A binder for the flagellar secretion chaperone FliS, from a Bdellovibrionales bacterium, faces a mixed chemical problem: the site spans several helices, where nonpolar side chains lie among acidic, basic and neutral polar ones.

Target sequence: MNNKKPINAYRTTQANTASRGTLLLMMYEGAIRFIRLAIAANEQGKHDEKLEKIKRARAIVQELQRTLDYEKGGSLAFQLDRLYGFVNNRLMRGSIEKEPKVLEEAIEVLQTLLGGWREAVQNFEHSDKAVQKTNK

Starting minibinder, 93 residues: MSKEEMEKLLKALKVIKKVKGLLAIRLPEDNKEYLRMFFGPDGLGDDDISDEEIDKAFAERKKKYPLRKYKDYESDEEALEEIKKILEEVAKE

Folding the sequences together gives this model.
């Protein structure tokens, strides 16, 4: 264990906002891509591949749920948790159903959240003061 | 879900509550390694990463942050109603 993280103050400011935002966006993008691959596999009759891609997407969604800090995030963390629960439900149903409809619903929620996160991260980066750990 | 995707998921949760959403996230800096495992160098994540490798990468996080139980929805209508409830809560806040 070290008493100094690999990120110094400048890196912490940029990494906390851009890196956390970047990692978060990558998780969303990865989950969406796996779902799209599952839909494509479904259209090609590749059932094993479909299930494999759904499992990969679910792993990411579960990790998104594990990132939630309910103490600091308050109601938003619970709201995101419930949205991720909806996405997981759609993915589980999609592994059974021939129609890709529920998988498309999962993409829609994730894609819309991704759009909001992109805007939020961009706004946060434009206000450098917001990355400081200021308390009132 | 449809409905103009429920108003673009209520304007992407009011632009993720004006960036305080970043406080809702515990992404330690060392997440990069296993996020790379998901996405690979090209970001596709459909390479040779097995379920076992994914499970190993998340094993300690699974113990430290167990998932909250999902609701088991009995119907698609019930699932979409949960979305509506979430958005109503956000709209009130």
């Amino acid at each position: 264990m070290n008493n100094k993280k690999p990120i110094n103050a400048y890196r912490t400011t940029q990494a906390n906002t851009a890196s956390r935002g970047t990692l978060l966006l990558m998780m969303y993008e990865g989950a969406i891509r796996f779902i799209r691959l599952a839909i494509a596999a479904n259209e090609q009759g590749k059932h094993d591949e479909k299930l494999e891609k759904i499992k990969r997407a679910r792993a990411i969604v579960q990790e998104l749920q594990r990132t939630l800090d309910y103490e600091k995030g308050g109601s938003l963390a619970f709201q995101l948790d419930r949205l991720y629960g909806f996405v997981n439900n759609r993915l589980m149903r999609g592994s059974i159903e021939k129609e890709p409809k529920v998988l498309e619903e999962a993409i829609e929620v994730l894609q819309t959240l991704l759009g909001g996160w992109r805007e939020a991260v961009q706004n946060f980066e434009h206000s450098d003061k917001a990355v400081q750990k200021t308390n009132k | 879900m449809s409905k103009e995707e429920m108003e673009k998921l209520l304007k992407a949760l009011k632009v993720i509550k004006k960036v305080k959403g970043l406080l809702a996230i515990r992404l330690p800096e060392d997440n990069k390694e296993y996020l790379r495992m998901f996405f690979g160098p090209d970001g596709l994540g459909d390479d040779d990463i097995s379920d076992e490798e994914i499970d190993k990468a998340f094993a300690e996080r699974k113990k430290k942050y167990p998932l909250r139980k999902y609701k088991d929805y009995e119907s698609d209508e019930e699932a979409l109603e949960e979305i509506k409830k979430i958005l109503e809560e956000v709209a009130k806040e």

All structures and binding changes here are computed by a model that judges predicted interfaces; none is measured. Each candidate is made from, and compared with, the current lead, initially the starting design.

Q: If G45L, I49L, R61V and L67M were made, would binding suffer? Binder Gly45 has no steady contact, Ile49's backbone hydrogen-bonds to target Arg56, Arg61 pairs with target Glu63, and Leu67 rests against target Gln62, Gln65 and Arg66.

A: Yes, predicted binding suffers. Positions 49 and 67 keep their contacts and Leu45 reaches target Gly30 and Phe34, but Val61 loses the salt bridge, a plausible cause.

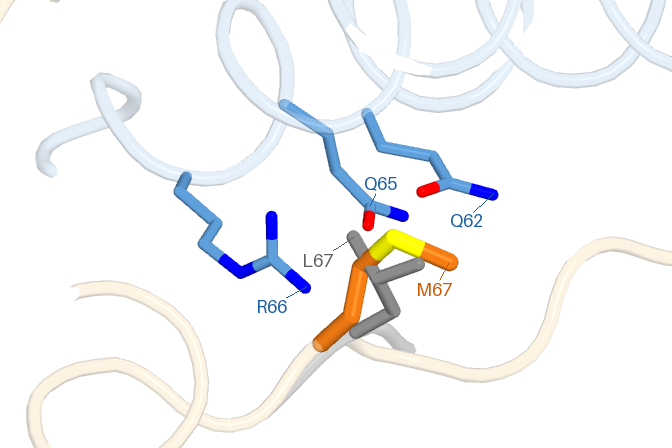
L67M beside target Gln62, Gln65 and Arg66, with the old side chain gray, the new one orange and target residues blue. Only one of the repeated predictions is pictured each time, with dashes for its possible hydrogen bonds; only those that persist from model to model count as bonds in the text.

Q: How do L9G, D46Y, R61D and R68W look for binding? Binder Leu9 lies against target Val109, Thr112 and Leu113, Asp46 grazes the target, and Arg61 and Arg68 pair with target Glu63 and Asp81.

A: Very poor; predicted binding deteriorates sharply, and no reliable pose emerges. Stripping a nonpolar side chain and both positive charges could explain this, though no single substitution can be blamed.

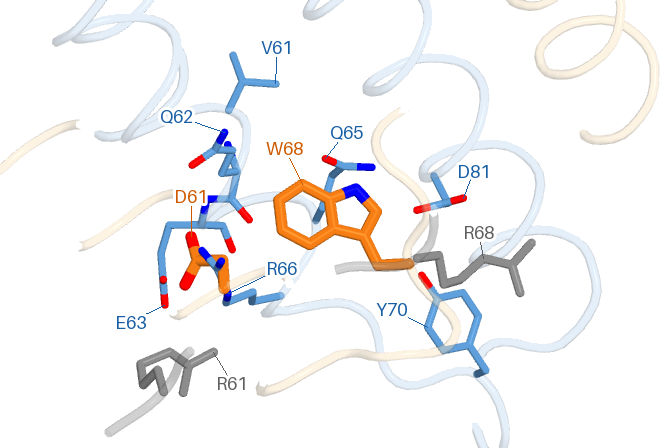
R68W and R61D laid onto the lead's pose, near target Glu63, Tyr70 and Asp81.

Q: Does Y70F bind better or worse than the current lead? Binder Tyr70, in a loop, hydrogen-bonds to target Gln65 and touches target Gly85 and Asn88.

A: Neither; the prediction is about the same, and the lead stays. Phe70 loses the hydrogen bond but adds contact with target Gln62 and Tyr84, so the hydroxyl appears dispensable.

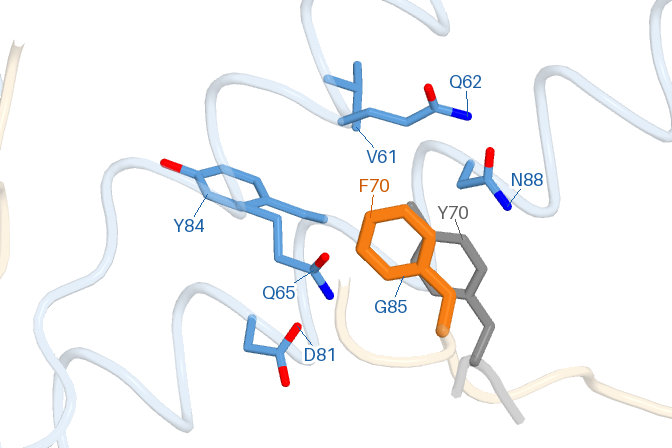
Y70F among target Gln62, Gln65, Tyr84, Gly85 and Asn88.

Q: Would V19N give a better binder? Binder Val19, in a loop, sits against target Ala120 and Phe124.

A: Yes, a better predicted binder, and V19N is carried forward. Asn19 hydrogen-bonds to target Asn123, while binder Leu22 gains contact with target Gly21 and Val121. Amides can both donate and accept hydrogen bonds, which may make the two asparagines good partners.

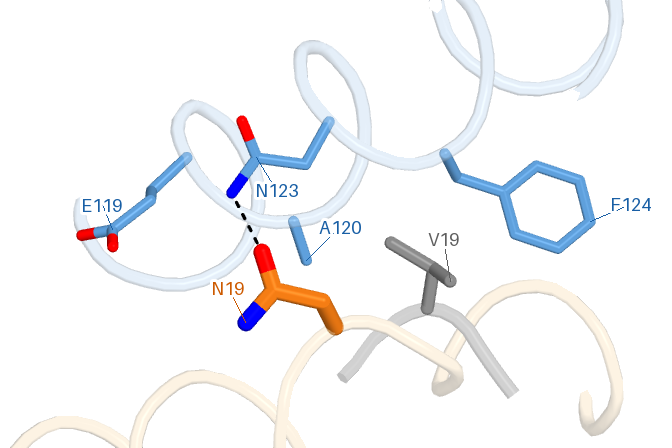
V19N near target Ala120, Asn123 and Phe124.

Q: Gain, loss or no change from L22F, L67Y, R68H and E93L? Binder Leu22 nestles against target Trp117, Val121 and Phe124, and Leu67 against target Gln62, Gln65 and Arg66. Binder Arg68 pairs with target Asp81, and Glu93 hydrogen-bonds to target Ser75 and Gln79.

A: A predicted loss. Phe22 remains well packed, but Tyr67 keeps only target Arg66, and the salt bridge and Glu93's hydrogen bonds disappear. Any of these may contribute.

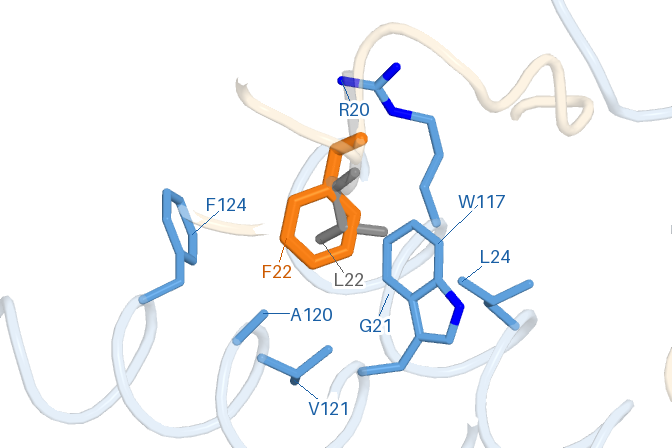
L22F near target Gly21, Trp117, Val121 and Phe124.

Q: Would binding suffer with A12S, N19L, R26N and D76Y? Binder Ala12 skims the target, Asn19 bonds to target Asn123, Arg26 engages target Thr67, Leu68 and Asp69, and Asp76 pairs with target Arg90 and Arg93.

A: Yes, predicted binding suffers badly, and the model cannot place the binder reliably. Removing several polar partners at once is the likely reason.

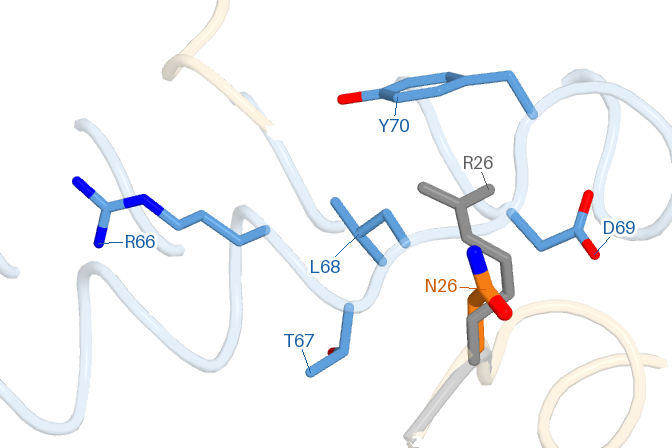
R26N beside target Thr67, Leu68 and Asp69.

Q: How do V15I and Y73F look? In the binder's loops, Val15 touches target Glu119, and Tyr73 touches target Phe86 and Asn89.

A: Unremarkable, with predicted binding about unchanged, so the lead stays. Both new residues keep these contacts, suggesting that an added carbon and a missing hydroxyl are tolerated together.

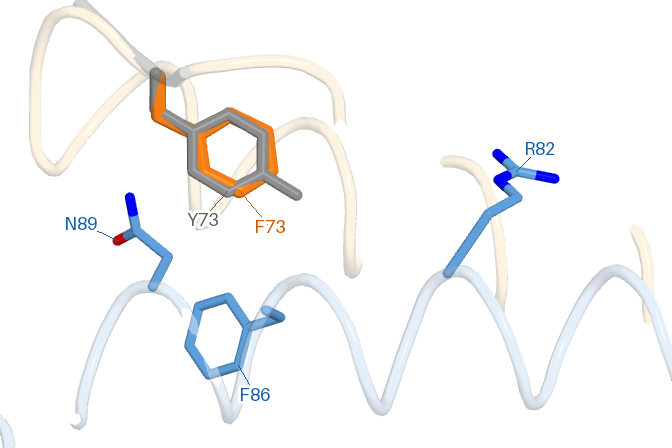
Y73F near target Arg82, Phe86 and Asn89.

Q: Does a candidate with V15I, E33L, L44A and Y70Q bind better or worse? Binder Val15 touches target Glu119, Tyr70 hydrogen-bonds to target Gln65, and Glu33 and Leu44 make no lasting contact.

A: Better; predicted binding improves, and all four are carried forward. Ile15 and Gln70 keep those interactions, while Leu33 and Ala44 stay off the interface. Binder Pro28 and Tyr34 gain contact with target Leu23, but the substituted residues' own contacts do not explain the improvement.

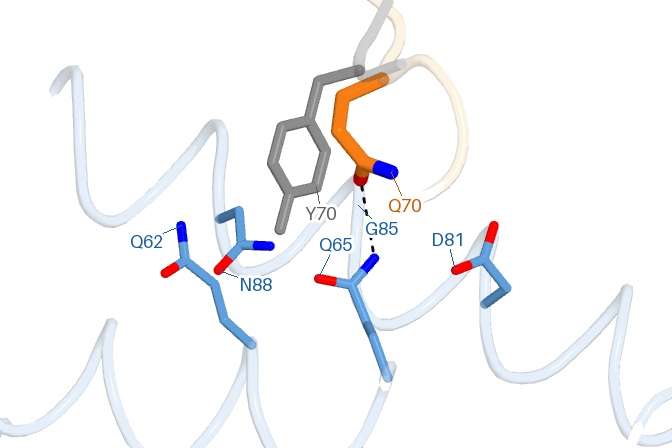
Y70Q near target Gln65, Gly85 and Asn88.

Q: Would I15F improve on the current lead? Binder Ile15 leans on target Glu119.

A: No, it is predicted to be far worse. Phe15 finds no steady contact, the pose shifts, and binder Leu9, Leu13 and Ile16 lose target Val109, Leu83 and Gly116, respectively. The ring is probably too bulky where valine and isoleucine fit.

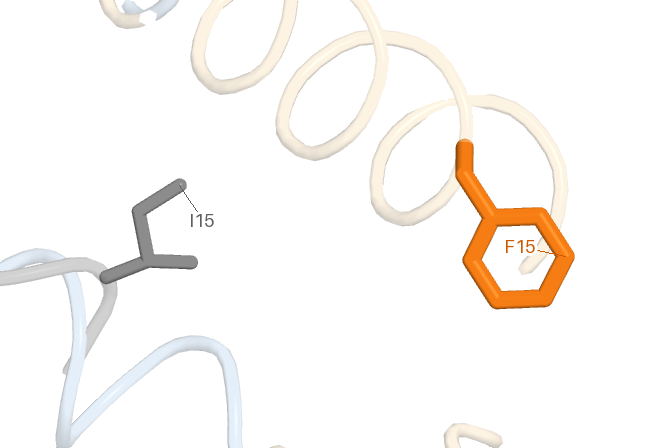
I15F, with the lead laid onto the candidate's pose.

Q: Gain, loss or no change from M1I, L22A, R26G and L27K? Binder Met1 touches target Val109, Leu22 the patch around target Trp117, and Leu27 target Arg20. Binder Arg26 hydrogen-bonds to the target backbone from Arg66 to Leu68.

A: A predicted loss. Ile1 moves to target Phe86 and Glu105, Ala22 keeps only target Phe124, and Gly26 only its backbone bond to target Thr67. Lost hydrogen bonds may matter, as may placing positive Lys27 against target Arg20.

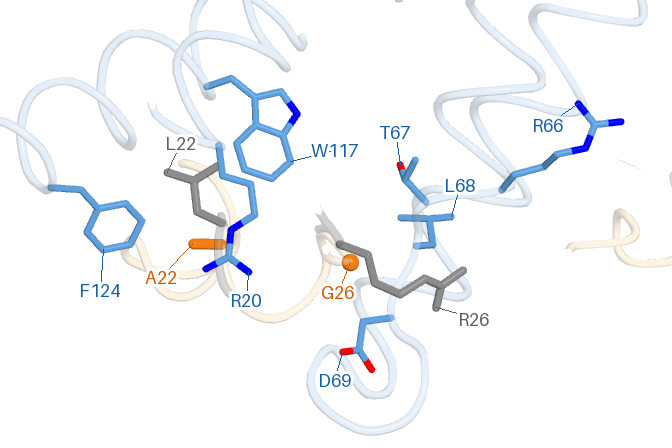
L22A and R26G near target Arg20, Thr67, Asp69, Trp117 and Phe124.

Q: If Y73K were made, would binding suffer? Binder Tyr73 lies against target Asn89.

A: Yes, severely, in the prediction. Lys73 holds no steady contact, the pose shifts, and binder Gln70 loses its bond to target Gln65. Since phenylalanine is tolerated here, the ring seems to be what matters.

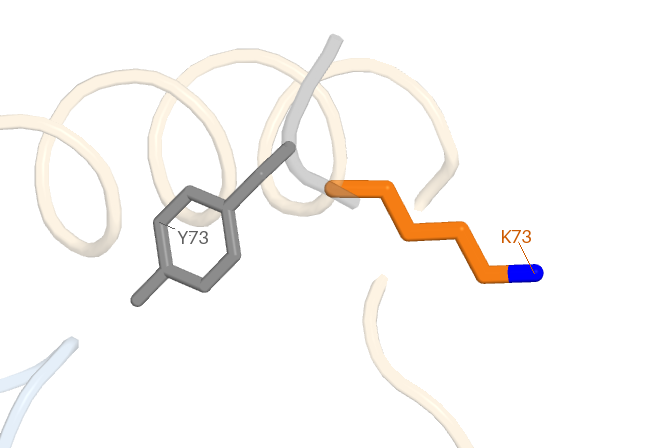
Y73K, with the lead laid onto the candidate's pose.

Q: How does L22I look for binding? Leu22, in the binder's first helix, contacts target Gly21, Trp117, Val121 and Phe124.

A: Unremarkable; modelled binding holds about steady and the lead stays. Ile22 touches target Arg20 and Phe124, suggesting that a similar nonpolar side chain can serve without reproducing all of leucine's contacts.

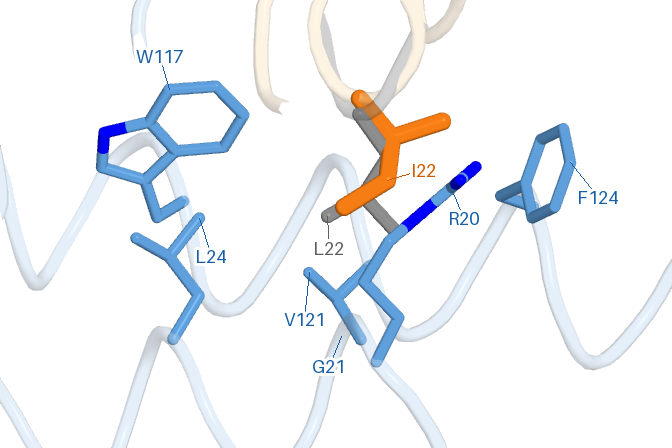
L22I near target Arg20, Trp117 and Phe124.

Q: Does E82Q bind better or worse than the current lead? Glu82, in the binder's fourth helix, forms a salt bridge with target Arg82.

A: Far worse in the prediction, with no dependable pose. Glutamine keeps nearly the same shape without the charge, so the charge itself is probably important.

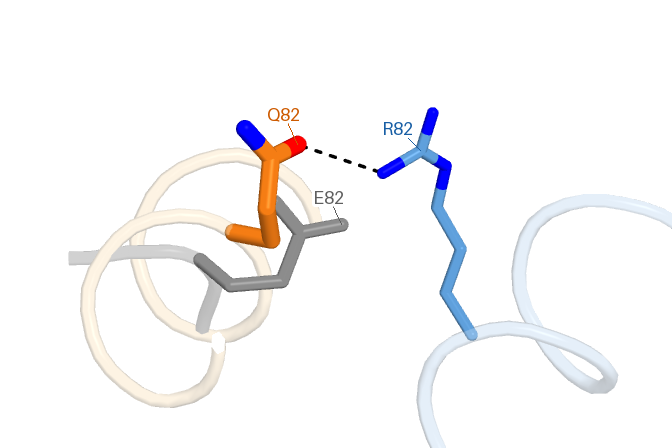
E82Q beside target Arg82.

Q: Would F38E and V90R give a better binder? Phe38, in the binder's second helix, rests on target Ile60, and Val90, in the fourth, on target Gln79.

A: No, a far worse predicted binder. The pose shifts, Glu38 only brushes target Gly30 and Arg33, and binder Arg90 has no stable contact. Charge likely suits one or both packing positions poorly.

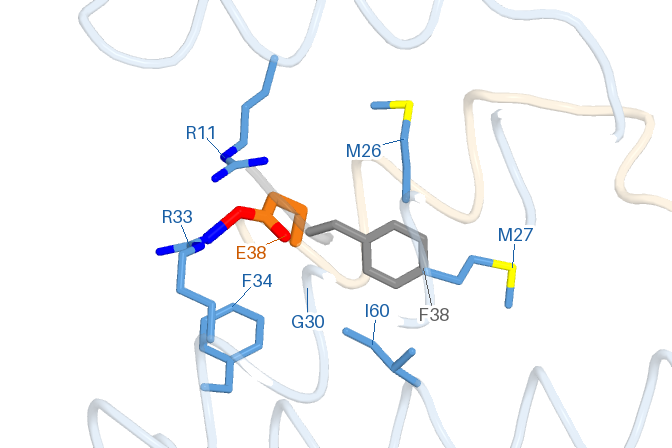
F38E near target Gly30, Arg33, Phe34 and Ile60.

Q: Gain, loss or no change from L67P? Binder Leu67, in a loop, covers target Gln62, Gln65 and Arg66.

A: A predicted loss. Pro67 scarcely reaches target Arg66, and binder Tyr65 loses its backbone hydrogen bond to that residue. Proline's short reach and constrained backbone may both disturb the fit.

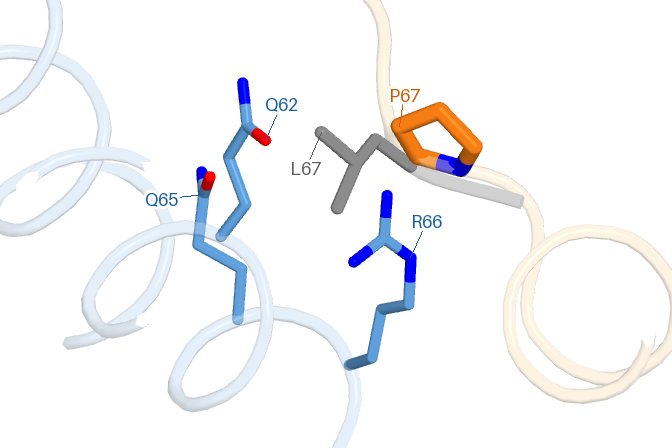
L67P beside target Gln62, Gln65 and Arg66.

Q: Would binding suffer with E5S and N31P? Binder Glu5, in a loop, sits near the like charge of target Glu108, and Asn31, in the second helix, grazes target Ala15 and Leu23.

A: No, predicted binding improves, and both are carried forward. Ser5 hydrogen-bonds to target Glu108, and Pro31 settles against target Leu23. Relieved repulsion, added packing or both could be responsible.

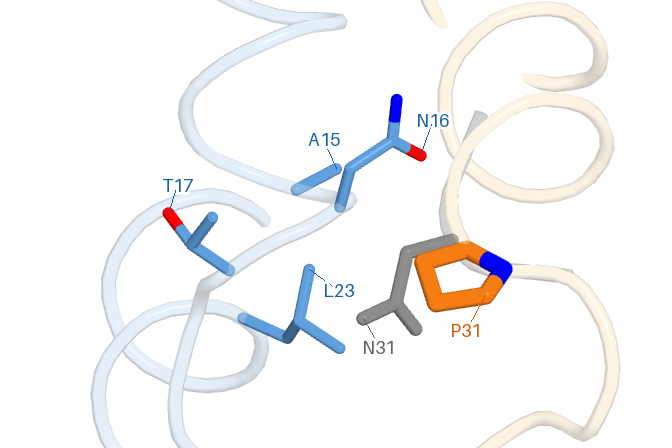
N31P near target Ala15, Asn16 and Leu23.

Q: How do K8N and L13I look? In the binder's opening loop, Lys8 skims target Thr112, and Leu13 contacts target Leu83 and Leu113.

A: Unremarkable, with predicted binding about the same, so the lead stays. Binder Asn8 remains peripheral, and Ile13 keeps target Leu83, apparently enough nonpolar contact here.

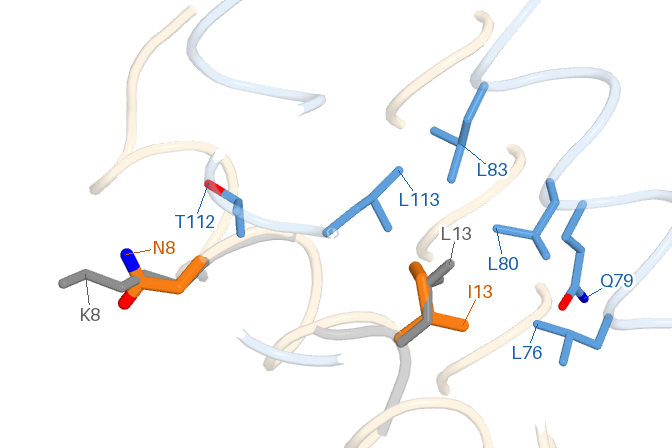
L13I and K8N near target Leu83, Thr112 and Leu113.

Q: Does a candidate with L22E and E89D bind better or worse than the current lead? Binder Leu22 touches target Arg20, Gly21, Trp117, Val121 and Phe124, and Glu89 pairs with target Arg82.

A: Worse; predicted binding drops. Asp89 keeps the salt bridge, while Glu22 retains only target Phe124. A charge beside this nonpolar patch is the likelier cause, though it is not tested alone.

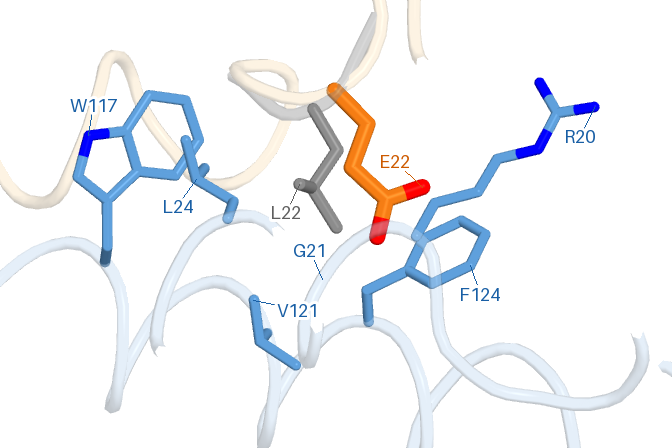
L22E near target Arg20, Trp117, Val121 and Phe124.

Q: Would F38N and A79V improve on the current lead? Binder Phe38 now lies against target Met27, Ala59, Ile60 and Glu63, and Ala79 against target Phe86.

A: No, predicted binding is worse. Val79 keeps its contact, but Asn38 only grazes the surface around target Ile60. As with glutamate here, losing the large nonpolar ring is a plausible but unisolated cause.

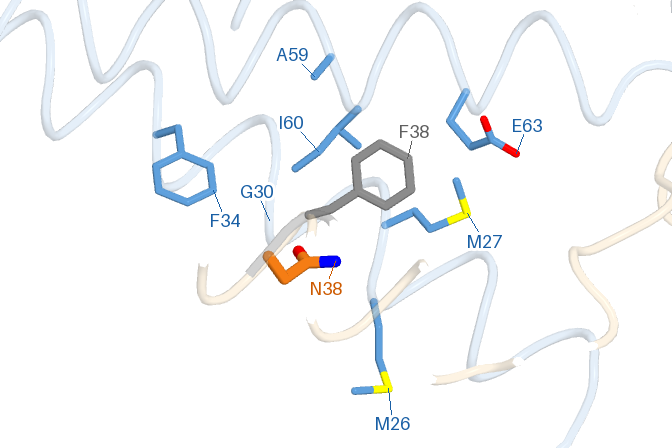
F38N near target Met27, Phe34, Ala59 and Ile60.

The best design overall carries E5S, V15I, V19N, N31P, E33L, L44A and Y70Q. It is predicted to bind far better than the start, with a confidently modelled interface.

Final sequence: MSKESMEKLLKALKIIKKNKGLLAIRLPEDPKLYLRMFFGPDGAGDDDISDEEIDKAFAERKKKYPLRKQKDYESDEEALEEIKKILEEVAKE

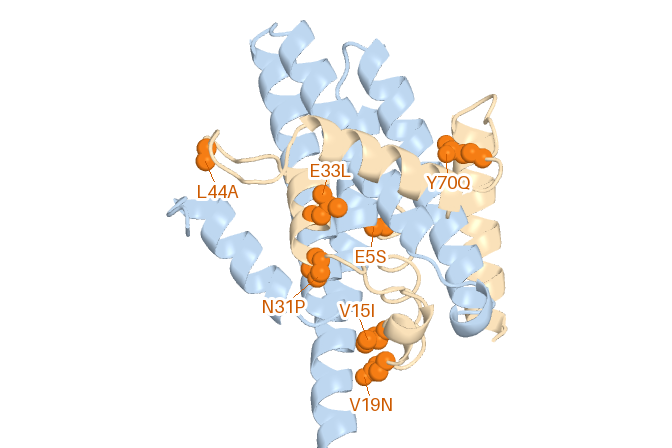
The final complex, with the target pale blue, the binder pale orange and side chains that differ from the start as orange spheres.

The predictions favor a binder that combines nonpolar packing with matched charges. Binder positions 9 and 13 supply aliphatic side chains near target Leu113 and Leu83, position 22 takes leucine or isoleucine near target Phe124, and position 15 takes valine or isoleucine. Aromatic rings appear preferred at binder positions 38 and 73, and leucine suits 67.

Among charges, the clearest case is binder Glu82 opposite target Arg82. Grouped substitutions also support keeping binder Asp76 opposite target Arg90 and Arg93, binder Arg61 and Arg68 opposite target Glu63 and Asp81, and binder Arg26 along the target backbone. Asparagine at 19 is favored beside target Asn123, and binder Ser5 and Pro31 are favored as a pair.

The predictions argue against neutralizing binder position 82, or placing a bulky ring at 15, lysine at 73 or proline at 67. Less directly, they discourage an acid at 22 and polar side chains at 38.